# Mutational analysis of a nanobody designed against a Thermococcaceae cupin

The target is a cupin type-2 domain-containing protein from Thermococcaceae.

Target sequence: MIVVKVGEAERIDNPHGVDVKKLIGMENVQILHVTLKPGEGLKKHATPVDAFLYVIKGKGMVEVGDEKEEVRKATLVYLPKEVPHSVENTGSLEMKFLVIKVG

Starting nanobody sequence: QVQLQESGGGLVQPGGSLRLSCAASGFTFSKKFMYWVRQAPEKGLEWVSTISEDGSKKYYKDSVKGRFTVSRDNAKNTLYLQMNSLKPEDAAQYYCATLSSIEFWDYPYRGQGTQVTVSS

Computed backbone of the complex, before any changes:
């Protein structure tokens, strides 16, 4: 049994310069925990595998390809592989979400 | 092994045009999304454009929409970026790129780049 507490997980370096912690990494699954301060975001990028974004706390704007959607707590977004996407904290409080990569 | 070689950069005046090319080898080009990214001095890589395998889907950074056109020729394993109405903020080293299944956040498979300079 593997148990990971976010408070004990290591922050990893990333090109977005934000708080990212890898909770789990397996051959075909990776789960990241992301915290964005107000005005922070994940710059437009793509991933080689399908991913899902699940909002834990706060609200933000998600862009996938040319589509935009405001998202908030308890919302899931599908991020198709190779399609560029971005995330921005549009609120005044911290935004927290999972990124679940499956491939 | 993946190899990418960009060309077509140069010096142009504001409002000018350039066409970048990217020769690809070492992978099945027609089965991969391709990407244009750029880097100005002392800045990180910035996504510019994406094109799907068959060219049916094209995506652009907002600041270049209507000025840049991405295209590909799968028979020649070549990616293109037509850049019109160039502005000083477009000056950068331009790279073509593709993704691998093991990468997290960046464009690890990219060429040496080609320099675009915009000055009066």
């Amino acid at each position: 049994m593997i148990v990971v507490k976010v408070g004990e997980a290591e922050r990893i370096d990333n090109p977005h310069g934000v708080d990212v912690k890898k909770l789990i990494g397996m051959e075909n699954v990776q789960i990241l925990h992301v915290t964005l301060k107000p005005g922070e975001g994940l710059k437009k990028h793509a991933t080689p595998v399908d991913a899902f974004l699940y909002v834990i706390k706060g609200k933000g704007m998600v862009e996938v390809g040319d589509e935009k959607e405001e998202v908030r707590k308890a919302t899931l977004v599908y991020l198709p592989k190779e399609v560029p996407h971005s995330v921005e904290n549009t609120g005044s409080l911290e935004m927290k979400f999972l990124v679940i990569k499956v491939g | 092994q993946v190899q990418l070689q960009e060309s077509g950069g140069g010096l142009v005046q504001p409002g000018g045009s350039l066409r970048l090319s990217c020769a690809a080898s070492g992978f099945t080009f027609s089965k991969k999304f391709m990407y244009w990214v750029r880097q100005a001095p002392e800045k990180g890589l910035e996504w510019v454009s994406t094109i799907s395998e068959d060219g049916s889907k094209k995506y652009y950074k907002d600041s270049v929409k209507g000025r840049f056109t991405v295209s590909r020729d799968n028979a020649k394993n070549t990616l293109y970026l037509q850049m019109n109405s160039l502005k000083p903020e477009d000056a950068a080293q331009y790279y073509c790129a593709t993704l691998s299944s093991i990468e997290f956040w960046d464009y690890p498979y990219r060429g040496q780049g080609t320099q675009v300079t915009v000055s009066s």

All structures and binding changes described here are computational predictions, not laboratory measurements.

## Mutant 1

The binder receives K to Y at position 32 (CDR1) and T to W at position 50 (CDR2). K32 only grazes target E82, while T50 rests against target P84. The modelled interface deteriorates sharply, and no reliable pose emerges. Tryptophan may be too bulky beside the proline, although the mutations are not tested separately.

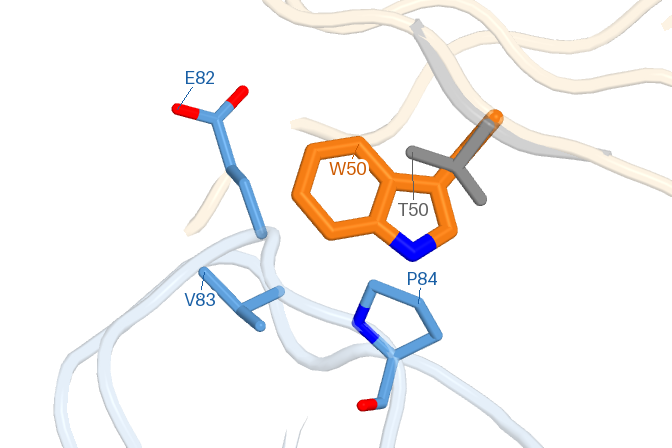
T to W at position 50, overlaid on the incumbent's pose, with the old side chain gray, the new one orange and target E82, V83 and P84 blue. In every panel, a dashed line is a polar contact in that particular model; the description keeps to bonds found in a majority of the models.

## Mutant 2

F to Y at position 33 (CDR1) accompanies Y to K at position 59 (CDR2). F33 contacts target E82, and Y59 lies across target G65, D66 and P84. Predicted binding is greatly reduced, leaving the binder's placement uncertain. Lysine could complement the acidic D66, but probably cannot replace the ring's broad packing surface.

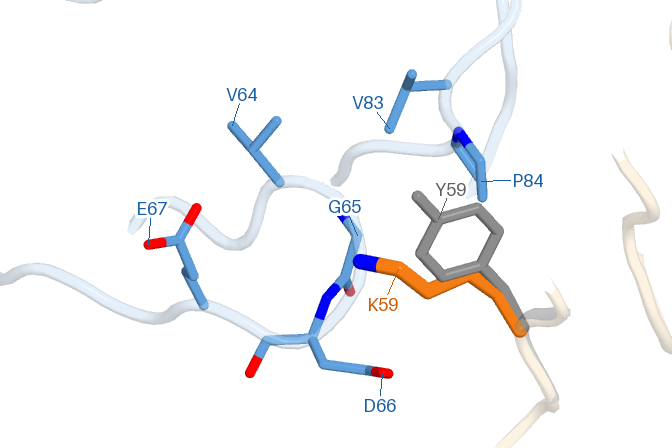
Y to K at position 59, overlaid on the incumbent's pose near target G65, D66 and P84.

## Mutant 3

CDR3 receives Y to F at position 107 and P to G at position 108. Y107 skims target K44, H45 and A46, whereas P108 has no persistent contact. The modelled interface improves, and this mutant becomes the incumbent. F107 settles against target H45, and G108 remains unengaged. Losing the hydroxyl or loosening the backbone may help seat the ring.

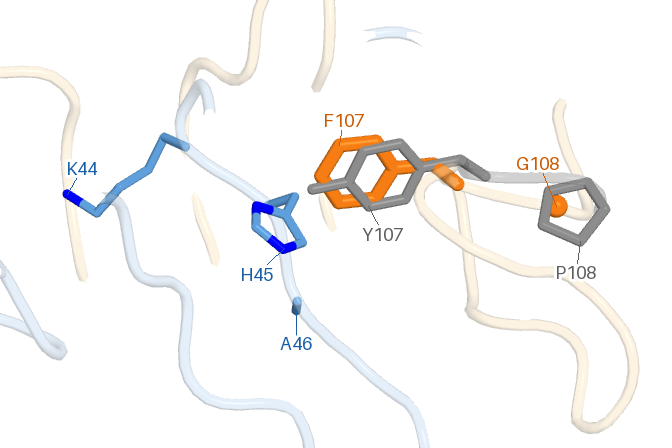
Y to F at position 107 and P to G at position 108, with target K44, H45 and A46.

## Mutant 4

The mutations are F to Y at position 33 and, in CDR3, F to Y at position 104 and D to G at position 106. F33 meets target E82 through packing and a backbone hydrogen bond, F104 contacts target I12 and L32, and D106 has no stable partner.

The combination is computed to be unfavorable. Y33 keeps the packing without the hydrogen bond, Y104 merely brushes target K101, and binder L99 loses target E82. Lost nonpolar contact or a more mobile loop may contribute.

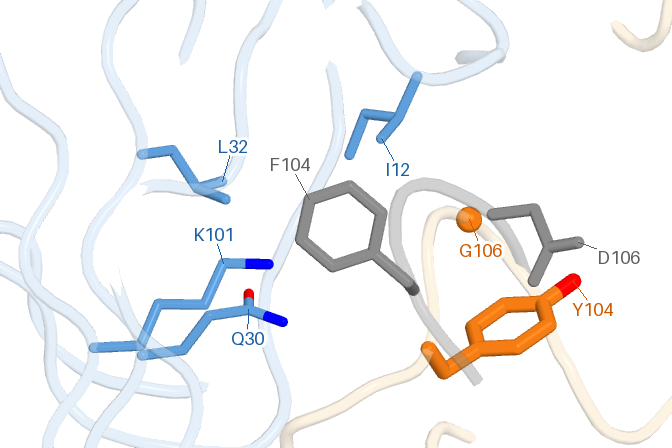
F to Y at position 104 and D to G at position 106, with target I12, L32 and K101.

## Mutant 5

Y to D at position 59 joins two CDR3 mutations, L to M at position 99 and W to Y at position 105. On the target, Y59 covers G65, D66 and P84; L99 covers A46, T47, P48 and E82; and W105 covers P15, H16 and H45. The set is predicted to be severely damaging and yields no dependable pose. Three packing sites change together, and aspartate may also repel target D66.

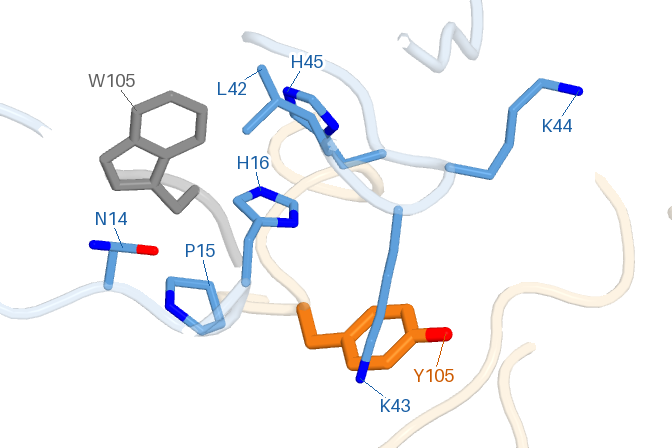
W to Y at position 105, overlaid on the incumbent's pose near target P15, H16 and H45.

## Mutant 6

F to Y at position 33 and F to Y at position 104 recur, replacing the rings that contact target E82 and target I12 and L32, respectively. Predicted binding is essentially unchanged, and the incumbent stays. Y33 preserves both E82 interactions and adds target V83, while Y104 disengages, suggesting that packing at 104 is dispensable. The comparison with mutant 4 implicates G106 in that background.

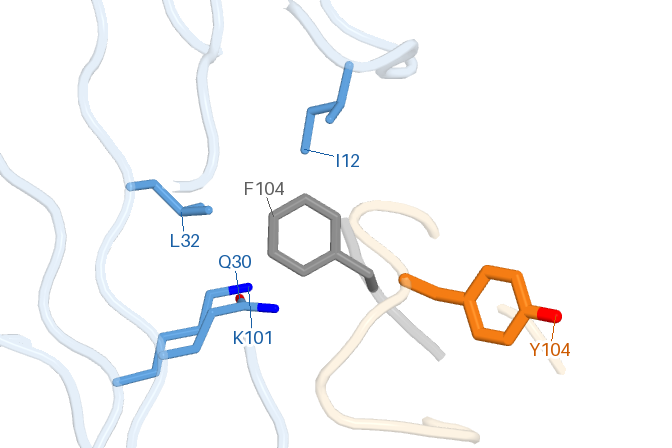
F to Y at position 104, with target I12, Q30, L32 and K101.

## Mutant 7

CDR3 receives I to K at position 102, F to Q at position 104 and D to G at position 106. Of the old residues, only F104 makes steady contact, with target I12 and L32. Predicted binding is improved, and all three mutations are carried forward.

Q104 hydrogen-bonds to target Q30 and makes a backbone hydrogen bond to target K101. K102 has no lasting partner, and G106 lightly touches target A46. The new polar bonds plausibly outweigh the lost packing, but no mutation can be credited individually.

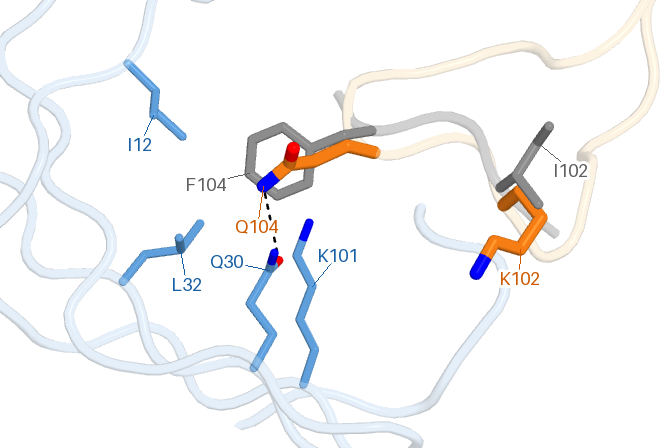
F to Q at position 104 and I to K at position 102, with target Q30 and K101.

## Mutant 8

Y to L at position 59 is paired with S to L at position 101 (CDR3). Y59 spans target G65, D66 and P84, while S101 just reaches target P48. The modelled interface deteriorates markedly, with no trustworthy pose. Loss of the ring, crowding near P48, or both could be responsible.

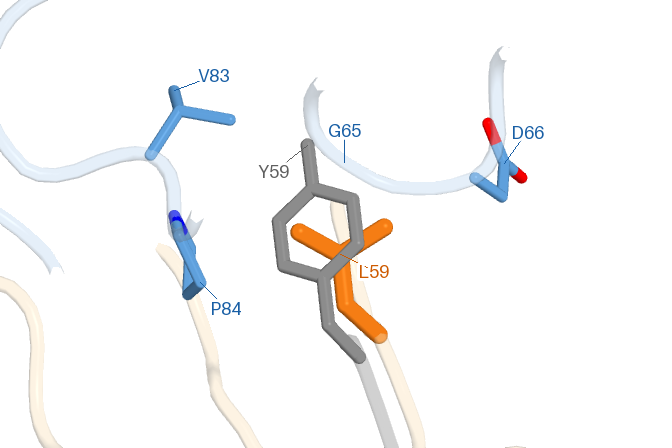
Y to L at position 59, with target G65, D66, V83 and P84.

## Mutant 9

The sole mutation is E to M at position 103 (CDR3), where the glutamate grazes target P48. Predicted binding is reduced. M103 contacts target N28, V29, V49 and K101, and binder W105 gains target L32. However, W105 loses target I12 and N14, and binder Q104 loses its backbone bond to K101. Accommodating methionine apparently shifts the loop at its neighbors' expense.

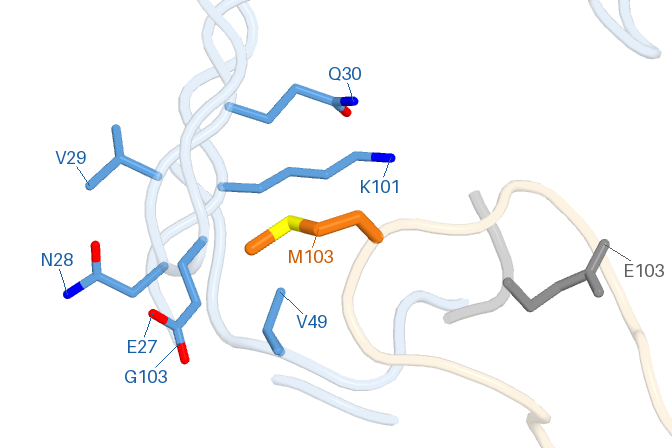
E to M at position 103 near target N28, V29, V49 and K101, with the incumbent overlaid on the mutant's pose.

## Mutant 10

Y to L at position 59 now appears alone, replacing the ring over target G65, D66 and P84. It is computed to be strongly unfavorable. L59 retains G65 and D66 but not P84, and binder W105 loses target I12. A flat aromatic face probably suits the proline better than a branched chain does, and this mutation could suffice to explain mutant 8.

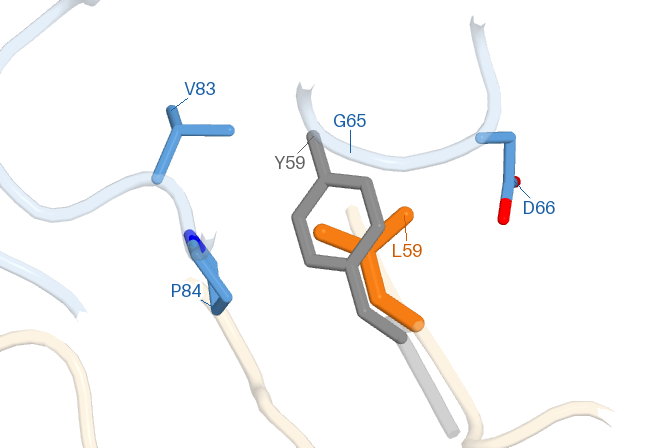
Y to L at position 59, beside target G65, D66 and P84.

## Mutant 11

F to W at position 33 accompanies L to G at position 99. In the incumbent, F33 engages target E82 and V83, and L99 engages target A46, T47, P48 and E82. Predicted binding is much reduced.

W33 keeps the packing but lacks the backbone hydrogen bond to E82, and G99 makes no steady contact. Gains elsewhere, including a salt bridge from binder D62 to target K68, do not compensate. The gap left at 99 is a likely cause, though W33 may contribute.

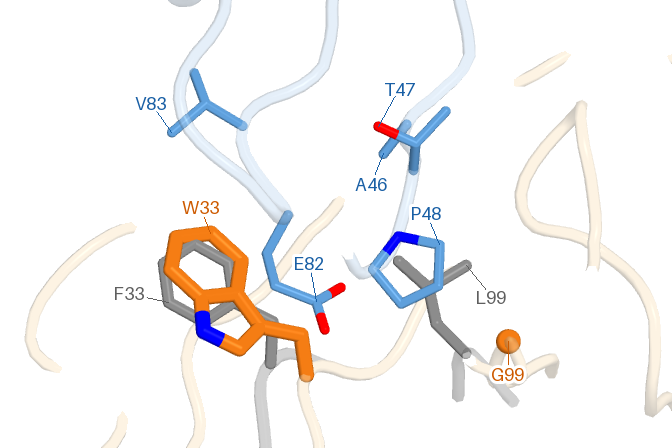
F to W at position 33 and L to G at position 99, with target A46, P48 and E82.

## Mutant 12

K to D at position 58 (CDR2) joins S to N at position 100 and S to M at position 101 (CDR3). K58 brushes target D66, and both serines skim target P48. The trio is predicted to be highly damaging, and the pose is unresolved. Repulsion from D66 or added bulk near P48 might explain why such lightly engaged positions matter.

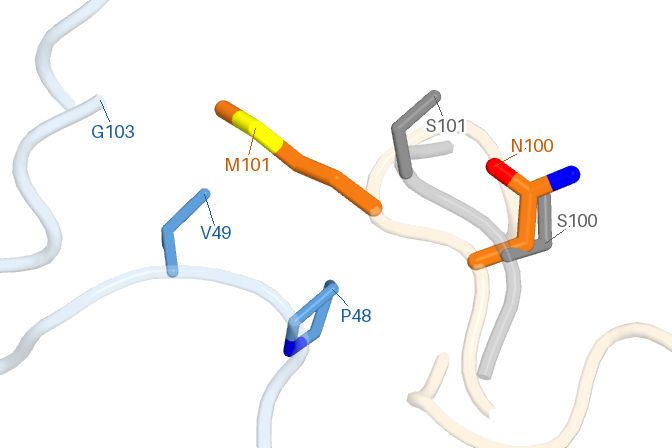
S to N at position 100 and S to M at position 101, overlaid on the incumbent's pose near target P48 and V49.

## Mutant 13

The mutations are Y to N at position 59, L to T at position 99 and S to R at position 101. Y59 and L99 pack around target P84 and P48, respectively, with S101 at the edge of P48. The modelled interface deteriorates severely, and the binder cannot be placed reliably. Smaller polar residues probably weaken both packing sites, while arginine may not fit.

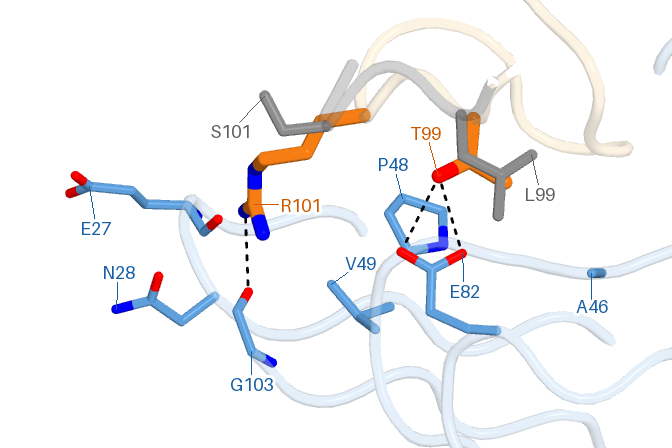
L to T at position 99 and S to R at position 101, with target A46, P48 and V49.

## Mutant 14

This mutant combines T to M at position 50, S to F at position 100 and W to K at position 105. T50 contacts target P84, S100 grazes target P48, and W105 lies on target I12, N14 and P15. The result is computed to be very unfavorable, with no credible pose. Crowding at 50 or 100 and loss of the broad indole surface are all plausible causes.

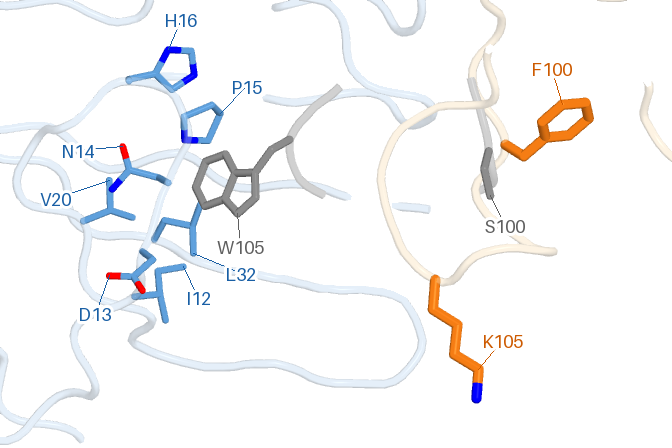
W to K at position 105 and S to F at position 100, overlaid on the incumbent's pose with target I12, N14 and P15.

## Mutant 15

L to F at position 99 alters the side chain lying on target A46, T47, P48 and E82. The mutation is predicted to be advantageous and enters the incumbent.

F99 retains A46, T47 and P48. Binder K102 gains a hydrogen bond to the backbone of target G103, binder G106 pairs backbone to backbone with A46, and binder F107 reaches target K44, although binder Q104 loses its backbone bond to target K101. The larger, flatter side chain seems to preserve the packing while seating the rest of CDR3 better.

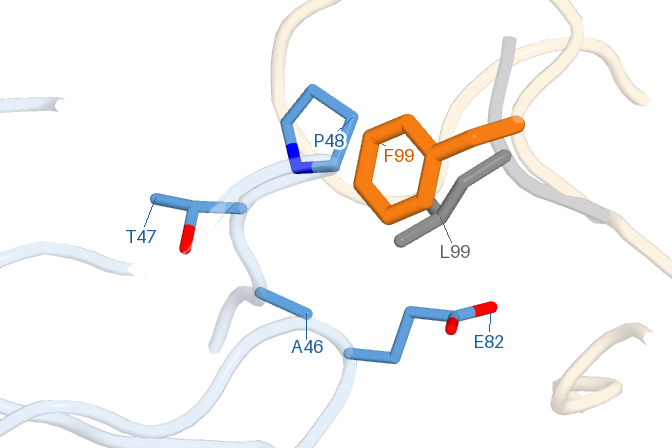
L to F at position 99, with target A46, T47, P48 and E82.

## Mutant 16

F to I at position 99 accompanies K to I at position 102. F99 covers target A46, T47 and P48, while K102 rests on target V49 and hydrogen-bonds to target N28 and the backbone of target G103. Predicted binding is sharply reduced.

I99 keeps the same partners, but I102 disengages. Binder G106 loses its bond to A46, and binder F107 loses target K44 and A46. Isoleucine's side chain cannot donate lysine's hydrogen bonds, and either mutation may unseat the loop.

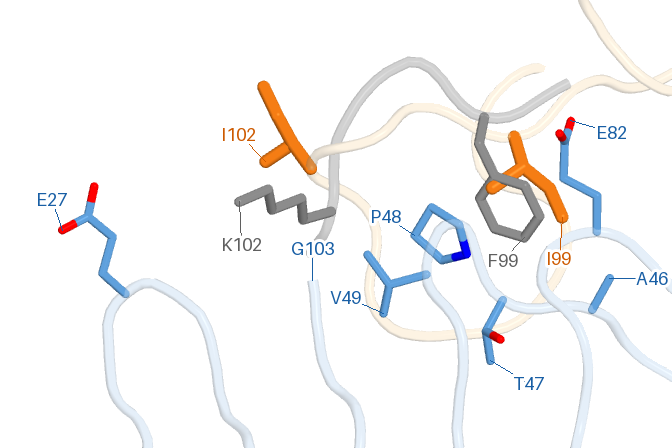
F to I at position 99 and K to I at position 102, with target A46, P48, V49 and G103.

## The resulting design and the target's preferences

Mutant 15 is the best design overall, with a confidently modelled interface and predicted binding greatly improved over the start. It carries F99, K102, Q104, G106, F107 and G108, all in CDR3.

Final nanobody sequence: QVQLQESGGGLVQPGGSLRLSCAASGFTFSKKFMYWVRQAPEKGLEWVSTISEDGSKKYYKDSVKGRFTVSRDNAKNTLYLQMNSLKPEDAAQYYCATFSSKEQWGFGYRGQGTQVTVSS

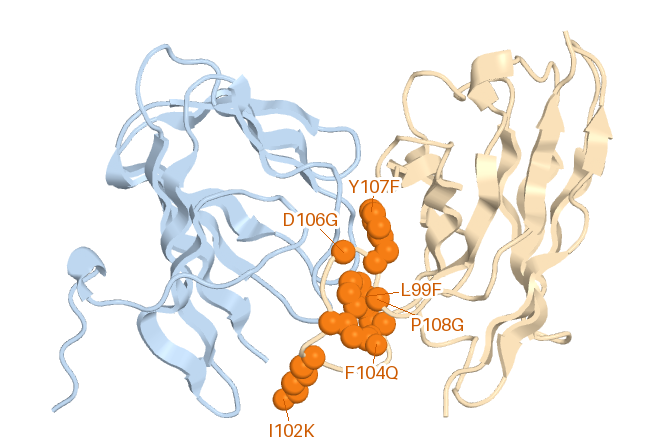
The final complex, with the target pale blue, the binder pale orange and side chains that differ from the start as orange spheres.

The predictions favor aromatic side chains laid across the target's loops, especially at its prolines. Single mutations support binder Y59 on target G65, D66 and P84, and binder F99 on target A46, T47 and P48, each in preference to leucine. Evidence is less direct for binder W105 on target N14 and P15, and for binder F107 on target K44, H45 and A46. Binder position 33 appears to accept phenylalanine or tyrosine against target E82. Binder Y35 and W47 also contact the target but are never varied.

Around these rings, the favored design has a long hydrogen-bond donor at binder position 102, reaching target N28 and G103, and a glycine at 106 whose value seems to depend on its neighbors. The predictions argue against removing the ring at 59, shrinking 99, or adding nonpolar contact at 103 at the cost of adjacent interactions. Replacing W105 or enlarging binder residues 50, 100 and 101 also looks risky, although those mutations occur only in combination with others.